# Refining a minibinder against a MerR family protein

The target is a MerR family DNA-binding protein from Pseudomonadota, possibly a single domain of it: MSPELTISGLAKLAGVNVETVRYYQRRGLVSTPAKPLESSRRYPADVANRIRFIKRTQALGFSLEEIEGLLQLDSAFACAETRERMQDKFVLIEKKITDLMAMRDAMGTLATGAVGSGPLEGCPLIAALGMPETPQREE

The starting binder has 64 residues: SRRRRRLREHAETAARLAVAFLREALDDDDDGGEESEERKAEALDFARPLIDLVFAIEEELEAN

Backbone model:
């Protein structure tokens, strides 16, 4: 079992105040454990990383609605069998992200709307990451 | 209207966020001392599960 913290200990470890932890709980981003009969609620220490993640994601300009969706999907995708395959994919995606960033810099330097307007009309992030833009099999 | 469309939107958001964290973790122009190195390490740790999520969604959407 992970070390367990009070809500004050959790907030301190995550670098936020207790009201922020309770706000995230009300928004469904952080679970609220059951209250023991004779003591304070206890929180696994790894919840602090989740709170730090949420806070830094907001600082990057992402909405809490977007974060909530991601956190719900993460809990739905538990795939222990593919851990090693995920590590291989991590290496590949790092290379792909680096190549895409270099392409974005080159395209930004050329910055000619006429040259790049056609292929880049879709979502720029999807195009930059090489993700499929063509919906093809609209389901 | 479809679960597949929502999964694609979530994969896009996860990929955007992973790129943002990786850019922080790989920023060679930032030479700000020890606190900066800790924030870069944390950013990489946050990016990893996002990348895993993108690939897990991709596998489910491919169904092959």
């Amino acid at each position: 079992m992970s070390p367990e913290l009070t809500i004050s200990g959790l907030a301190k470890l995550a670098g936020v105040n207790v009201e922020t932890v309770r706000y995230y709980q009300r928004r469904g981003l952080v679970s609220t454990p059951a209250k023991p009969l004779e003591s304070s609620r206890r929180y696994p220490a790894d919840v602090a990383n989740r709170i730090r993640f949420i806070k830094r994601t907001q600082a990057l300009g992402f909405s809490l609605e977007e974060i909530e969706g991601l956190l719900q999907l993460d809990s739905a995708f538990a795939c222990a069998e593919t851990r090693e395959r995920m590590q291989d994919k991590f290496v590949l995606i790092e290379k792909k992200i680096t190549d895409l960033m270099a392409m974005r810099d080159a395209m930004g330097t050329l910055a000619t709307g006429a040259v790049g307007s056609g292929p880049l009309e879709g979502c720029p992030l999807i195009a930059a990451l090489g993700m499929p833009e063509t919906p093809q099999r609209e389901e | 209207s479809r679960r597949r469309r929502r999964l694609r939107e979530h994969a896009e958001t996860a990929a955007r966020l992973a790129v943002a964290f990786l850019r922080e973790a790989l920023d060679d122009d930032d030479d700000g001392g020890e606190e900066s190195e800790e924030r870069k390490a944390e950013a990489l740790d946050f990016a990893r599960p996002l990348i895993d999520l993108v690939f897990a969604i991709e596998e489910e959407l491919e169904a092959n």

The binder lays two helices across a largely helical site. Helix 1 meets the target's hydrophobic F53, L60, F62, L70 and L73, with E66 alongside. Helix 2 runs from the target's R52 and R56 toward F77, M86, K89 and I93.

All structures here are models, and all binding effects are predicted by scoring them, not measured. Each step makes substitutions in the baseline, the best binder so far.

## 1. D52V

On helix 2, the binder's D52 rests against the target's M86. With valine there, the design ranks far higher.

V52 contacts the target's F90 and the pose shifts, bringing the binder's L44 against I97 and its A25 backbone into a hydrogen bond with R104. Shielding a carboxylate from water is costly, so a nonpolar side chain probably suits this greasy patch better. D52V joins the baseline.

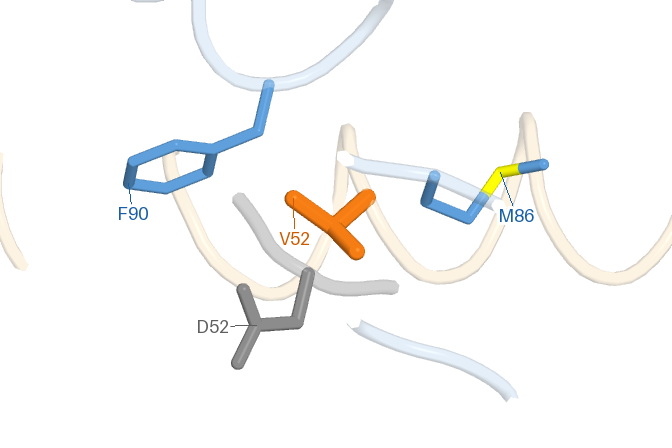
D52V, with the old side chain in gray, the new one in orange and the target's M86 and F90 in blue. Each close-up shows one of several predicted models, with close polar atoms joined by dashes; the text goes by what most predictions agree on, which may be fewer bonds.

## 2. E42N

E42, on helix 2, lies along the target's R52 and forms salt bridges with both R52 and R56. The asparagine variant is predicted to bind far worse.

Shorter and neutral, N42 only grazes R56. Losing the charge that pairs with both arginines is the likely cost, and E42 stays.

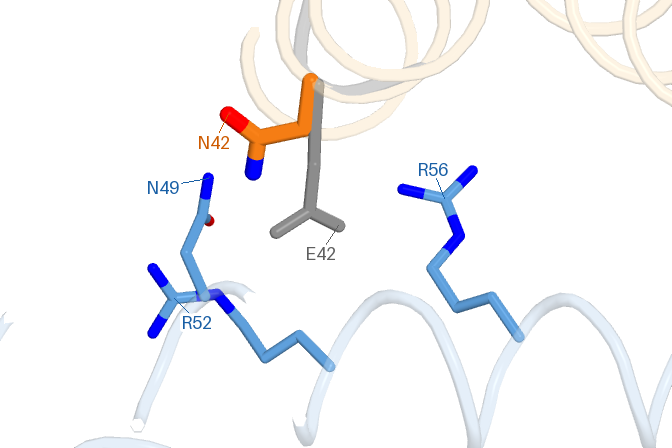
E42N beside the target's N49, R52 and R56.

## 3. F21Y, L50Q and L53W

F21 on helix 1 touches the target's F53, R56 and L60. On helix 2, L50 meets the target's F53, and L53 its L73 and F77. The combination ranks lower and is dropped.

Y21 gives up F53 and hydrogen bonds to the target's T57, Q50 makes only faint contact, and W53 additionally reaches the target's D74. Weaker hydrophobic cover for F53 could be responsible, but no substitution is tested alone.

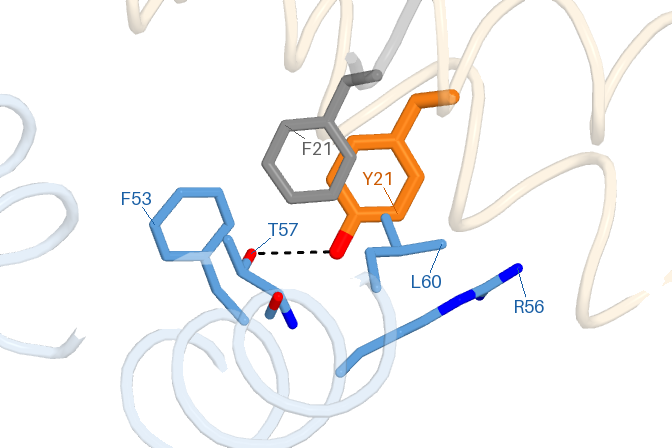
F21Y among the target's F53, R56, T57 and L60.

## 4. L26F

Near the end of helix 1, L26 touches the target's L100. Phenylalanine leaves the ranking about the same.

The ring also reaches the target's M101 and R104, while the binder's L44 loses I97. Gains and losses may cancel, and the baseline keeps leucine.

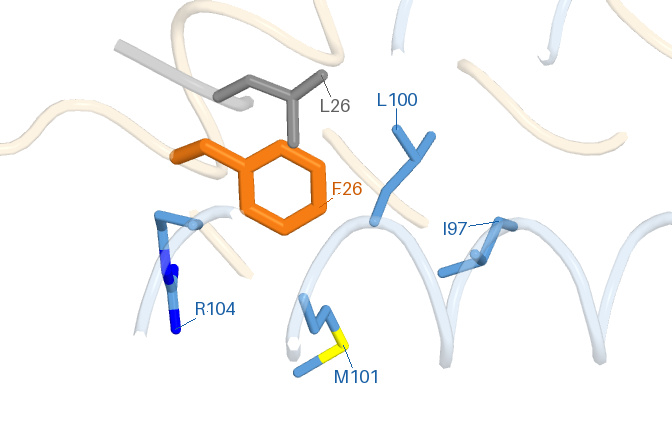
L26F with the target's I97, L100, M101 and R104.

## 5. L17F, I51L and L53R

L17, in the middle of helix 1, sits among the target's F53, T57 and F62. On helix 2, I51 touches the target's I93, and L53 its L73 and F77. This variant comes out far behind in the prediction.

F17 leaves F53 and extends to the target's E66, I67 and L70. L51 adds the target's I97 and L125, and R53 forms a salt bridge with its D74. However, the pose shifts, and the binder's T13 and A20 lose contacts. The larger ring may displace helix 1, though the other changes could also contribute. None is kept.

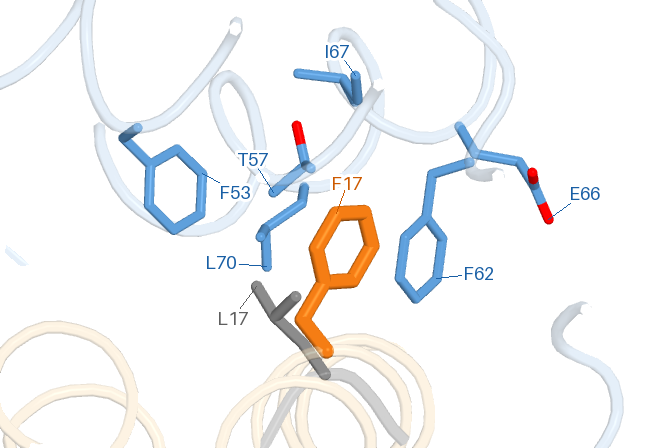
L17F near the target's F53, T57, F62, E66, I67 and L70, with the old binder laid onto the new pose.

## 6. A43S

A43 on helix 2 just brushes the target's R56. Serine is computed to be roughly neutral.

S43 hydrogen bonds to R56, but the backbone hydrogen bond between the binder's R39 and that arginine disappears. This looks like an even trade, and alanine remains.

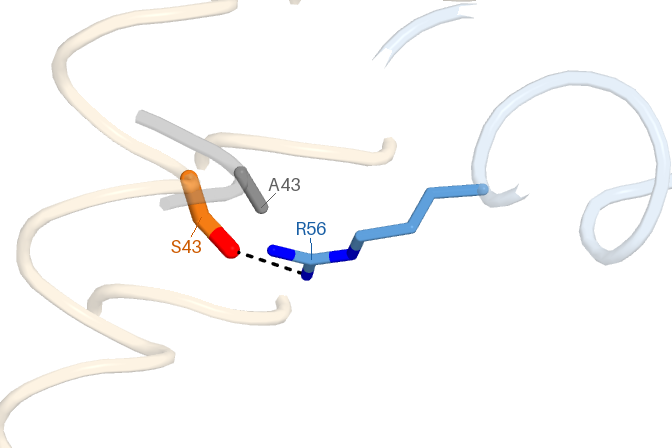
A43S next to the target's R56.

## 7. L26K, R39Y and L44P

The binder's L26 touches the target's L100. On helix 2, R39 lies against the target's R56 and makes a backbone hydrogen bond to it despite their like charges, while L44 meets the target's I97 and M101. The result is far inferior by the score and is discarded.

The binder cannot be placed reliably, so its new contacts are unknown. Proline is a plausible culprit because it disrupts helical hydrogen bonding, but its effect is not isolated.

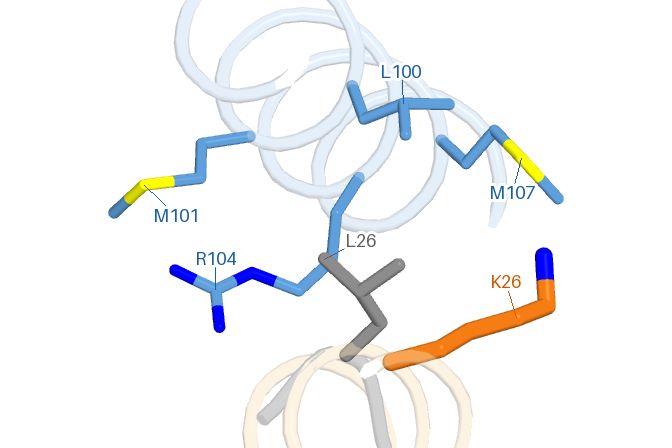
L26K near the target's L100, M101, R104 and M107, with the variant laid onto the earlier design's pose.

## 8. A43L

The binder's A43, in glancing contact with the target's R56, now becomes leucine. The design ranks far lower.

L43 presses against R56, while the binder's R39 loses both its packing and its backbone hydrogen bond there. Serine lost that bond without penalty, so crowding around the arginine is the likelier explanation. A43 stays.

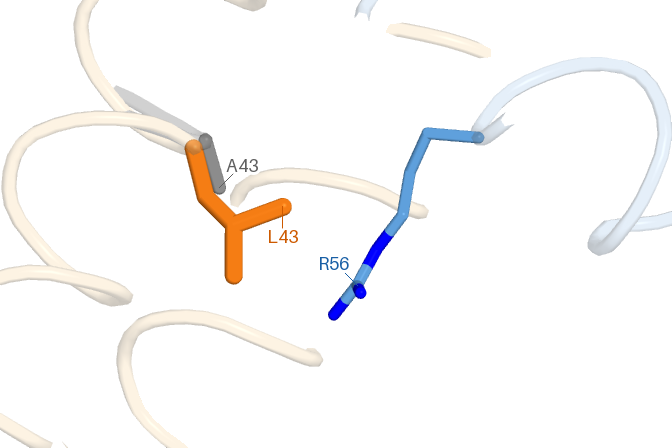
A43L next to the target's R56.

## 9. F55I

F55 on helix 2 lies against the target's K89 and I93. Isoleucine comes out about level in the prediction.

I55 retains both partners and adds the target's M86, although some contacts elsewhere are lost. An aromatic ring seems unnecessary here, but the baseline is unchanged.

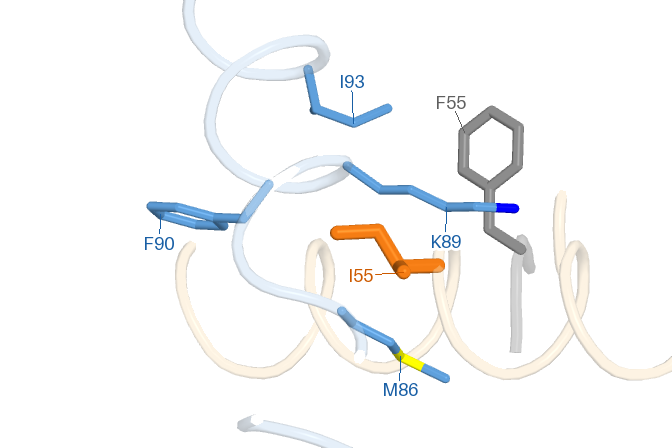
F55I with the target's M86, K89, F90 and I93.

## 10. H10I

H10 on helix 1 touches the target's G69 and L73. The substitution makes little difference to the ranking.

I10 keeps those contacts and adds the target's L70. The position appears to accept a hydrophobic side chain without clearly benefiting from this one, so H10I is not carried forward.

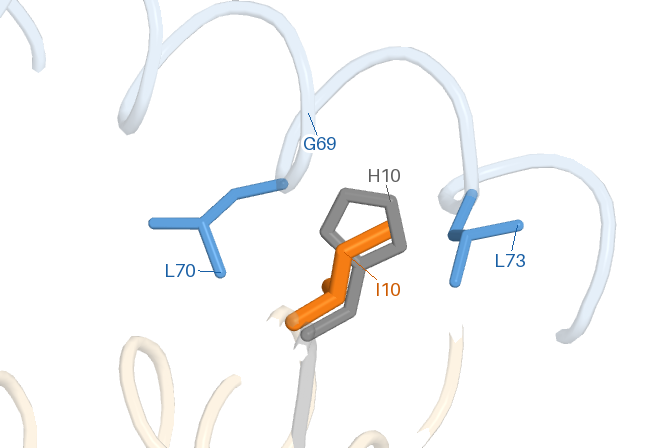
H10I with the target's G69, L70 and L73.

## 11. K40E

K40, early in helix 2, sits close to the target's similarly charged R104. Reversing the charge is predicted to leave binding about the same.

E40 forms a salt bridge with R104, while the binder's V52 loses the target's F90. That loss may offset the gain, or water may screen the charges. Lysine stays.

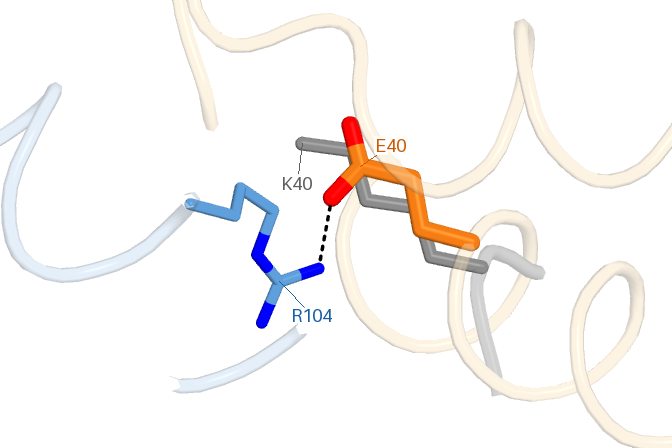
K40E beside the target's R104.

## 12. E59Q

Late in helix 2, E59 forms a salt bridge with the target's R85 and touches its M86. Glutamine ranks about equally.

Q59 keeps the M86 contact without the bridge, suggesting that this charge pair matters much less than those of the binder's E42. The baseline retains E59.

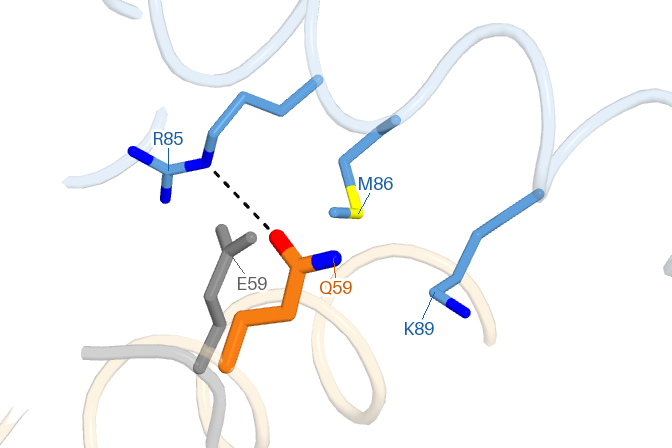
E59Q with the target's R85, M86 and K89.

## 13. L7R, R16M and L53I

On helix 1, L7 touches the target's L73, and R16 lies against its F62 while pairing with its E66. The binder's L53 meets the target's L73 and F77. Together the substitutions are computed to be strongly unfavorable, and none is kept.

R7 scarcely reaches L73, M16 keeps F62 but loses the salt bridge, and I53 adds the target's D74. The missing charge pair and the thinner cover on L73 may both contribute.

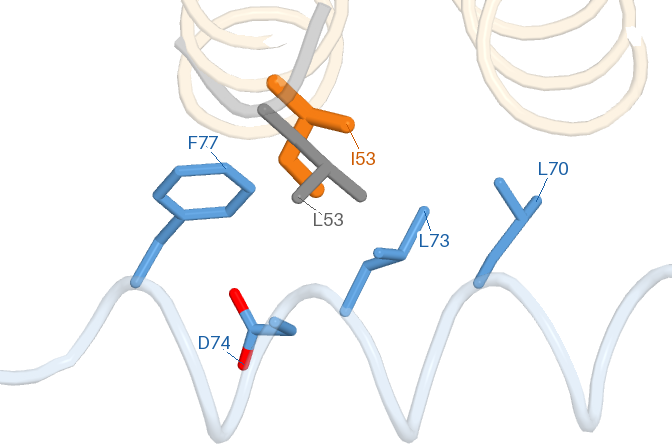
L53I with the target's L70, L73, D74 and F77.

## 14. L17S

The binder's L17, nestled among the target's F53, T57 and F62, changes alone. With serine, the design is predicted to bind far worse.

No dependable pose emerges to explain this. One possibility is that a polar hydroxyl is costly in such hydrophobic surroundings, and serine is also a poor helix former. Leucine stays.

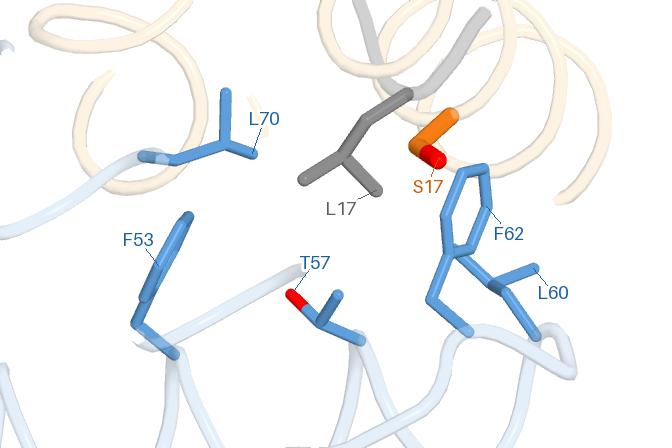
L17S near the target's F53, T57, L60, F62 and L70, with the variant laid onto the earlier design's pose.

## 15. A14P, R16M and A43L

The binder's A14 and A43 lightly touch the target's L70 and R56, respectively, while R16 engages the target's F62 and E66. The variant ranks far lower and is set aside.

Its placement is too uncertain to read contacts from. A43L was already strongly unfavorable alone, and a proline inside helix 1 could add to the damage.

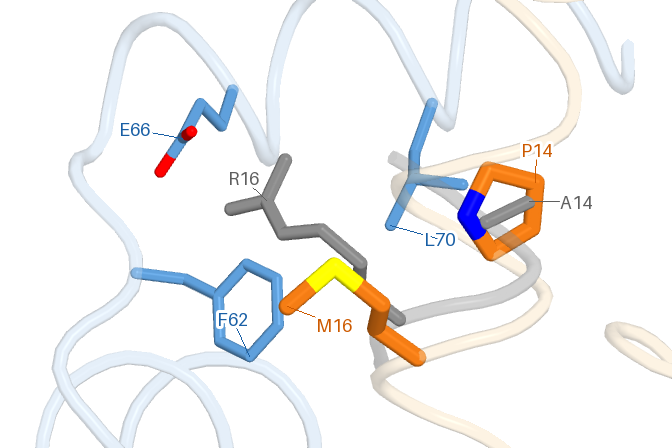
R16M and A14P with the target's F62, E66 and L70.

## 16. A20E, E42Q and F46Q

A20 on helix 1 touches the target's L60. On helix 2, E42 pairs with the target's R52 and R56, and F46 lies against its R52, F53 and R56. This set falls far behind in the prediction and is dropped.

Again the binding geometry is unresolved. Neutralizing E42 probably hurts, as step 2 suggests, but adding a charge beside L60 or removing the F46 ring could matter too.

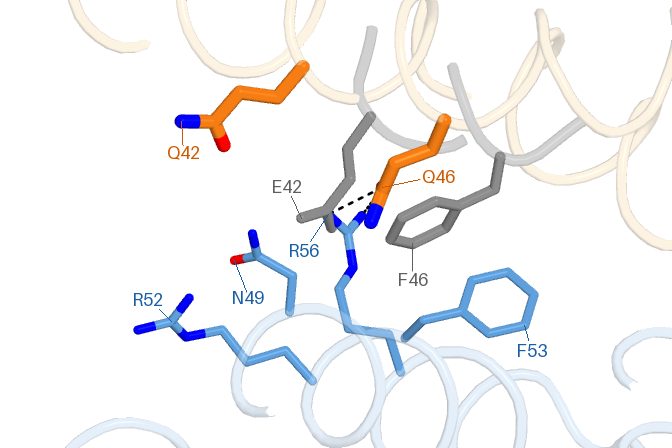
F46Q and E42Q with the target's N49, R52, F53 and R56.

## 17. L7M, L17F and E59N

The binder's L7 touches the target's L73, L17 sits among its F53, T57 and F62, and E59 engages its R85 and M86. The combination is far inferior by the score, so the baseline holds.

M7 only skims the target's F77, and N59 loses the salt bridge. F17 spreads onto the target's E66, I67 and L70, while the binder's T13 loses F62, E66 and L70. T13 loses contacts in both designs containing L17F, which suggests crowding, although neither isolates it.

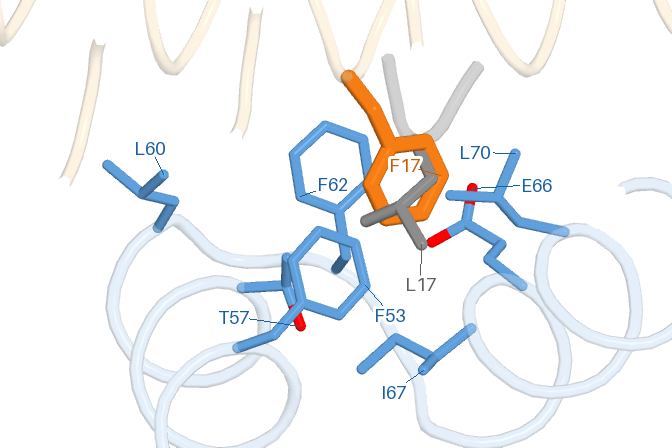
L17F among the target's F53, T57, L60, F62, E66, I67 and L70.

## 18. H10L, L53Y and A56L

The binder's H10 touches the target's G69 and L73. On helix 2, L53 meets the target's L73 and F77, and A56 its F77 and M86. The variant comes out ahead in the prediction and becomes the baseline.

L10 keeps the same partners. Y53 preserves the hydrophobic contacts and hydrogen bonds to the target's D74, while L56 additionally reaches its R85. Elsewhere, the binder's R16 and V19 gain the target's L120 and I126, respectively. Fuller packing around F77 and the new hydrogen bond are plausible reasons, but the credit belongs to the set.

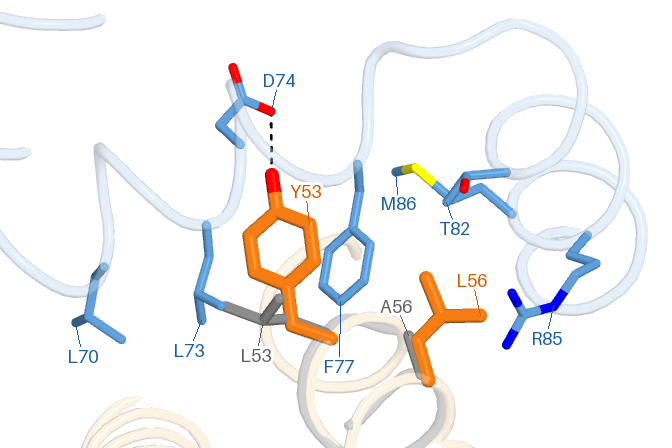
L53Y and A56L near the target's L70, L73, D74, F77, T82, R85 and M86, with the old binder laid onto the new pose.

## 19. L17A

In the new baseline, L17 still contacts the target's F53, T57 and F62. Alanine ranks about the same and is not adopted.

A17 retains only F62, while the binder's F21 picks up T57, perhaps compensating. Serine's problem in step 14 may therefore be polarity or helix preference more than size, although the baselines differ.

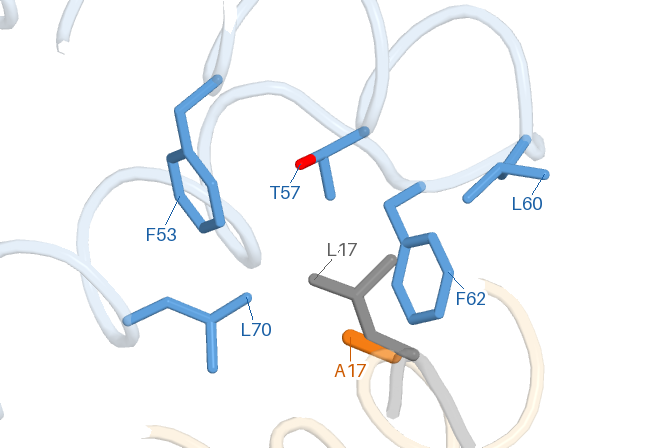
L17A with the target's F53, T57, L60, F62 and L70.

## What this target wants from a binder

The best design comes from step 18. It carries H10L, D52V, L53Y and A56L, ranks far higher than the start and has a confidently predicted interface.

Its sequence is: SRRRRRLRELAETAARLAVAFLREALDDDDDGGEESEERKAEALDFARPLIVYVFLIEEELEAN

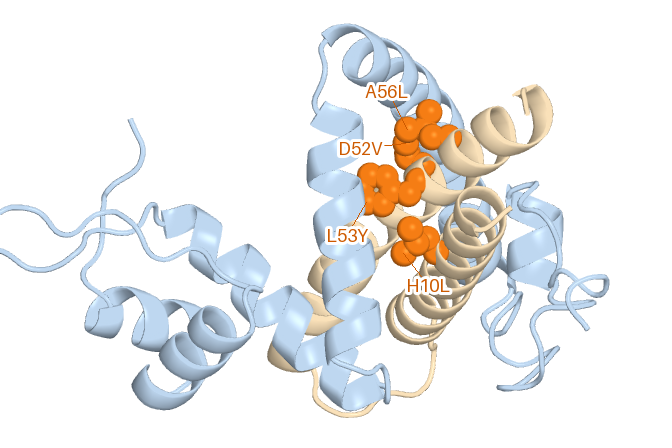
The final complex, with the target in pale blue, the binder in pale orange and side chains that differ from the start as orange spheres.

The predictions favor a broad hydrophobic face across both helices. The clearest gain is a nonpolar valine in place of aspartate at binder position 52, facing the target's M86 and F90. Tyrosine at 53 and leucine at 56, both against the target's F77, are favored as a group with leucine at 10. The binder's L17, F21 and F46 cover the target's F53, and position 17 appears to suit leucine or alanine.

Among the charges, the predictions most clearly favor glutamate at binder position 42, paired with the target's R52 and R56, with a small neighbor at 43. The binder's R16 may also be worth keeping opposite the target's E66, though it is never changed alone. Binder positions 10, 26, 40, 55 and 59 each tolerate the single substitution tried.

The predictions argue against serine at 17, asparagine at 42 and bulk at 43. With less certainty, because the changes come in groups, they also disfavor phenylalanine at 17, prolines within the helices and polar replacements on the hydrophobic face. Extra contacts at one position are no guarantee of better predicted binding, especially when neighboring residues lose theirs.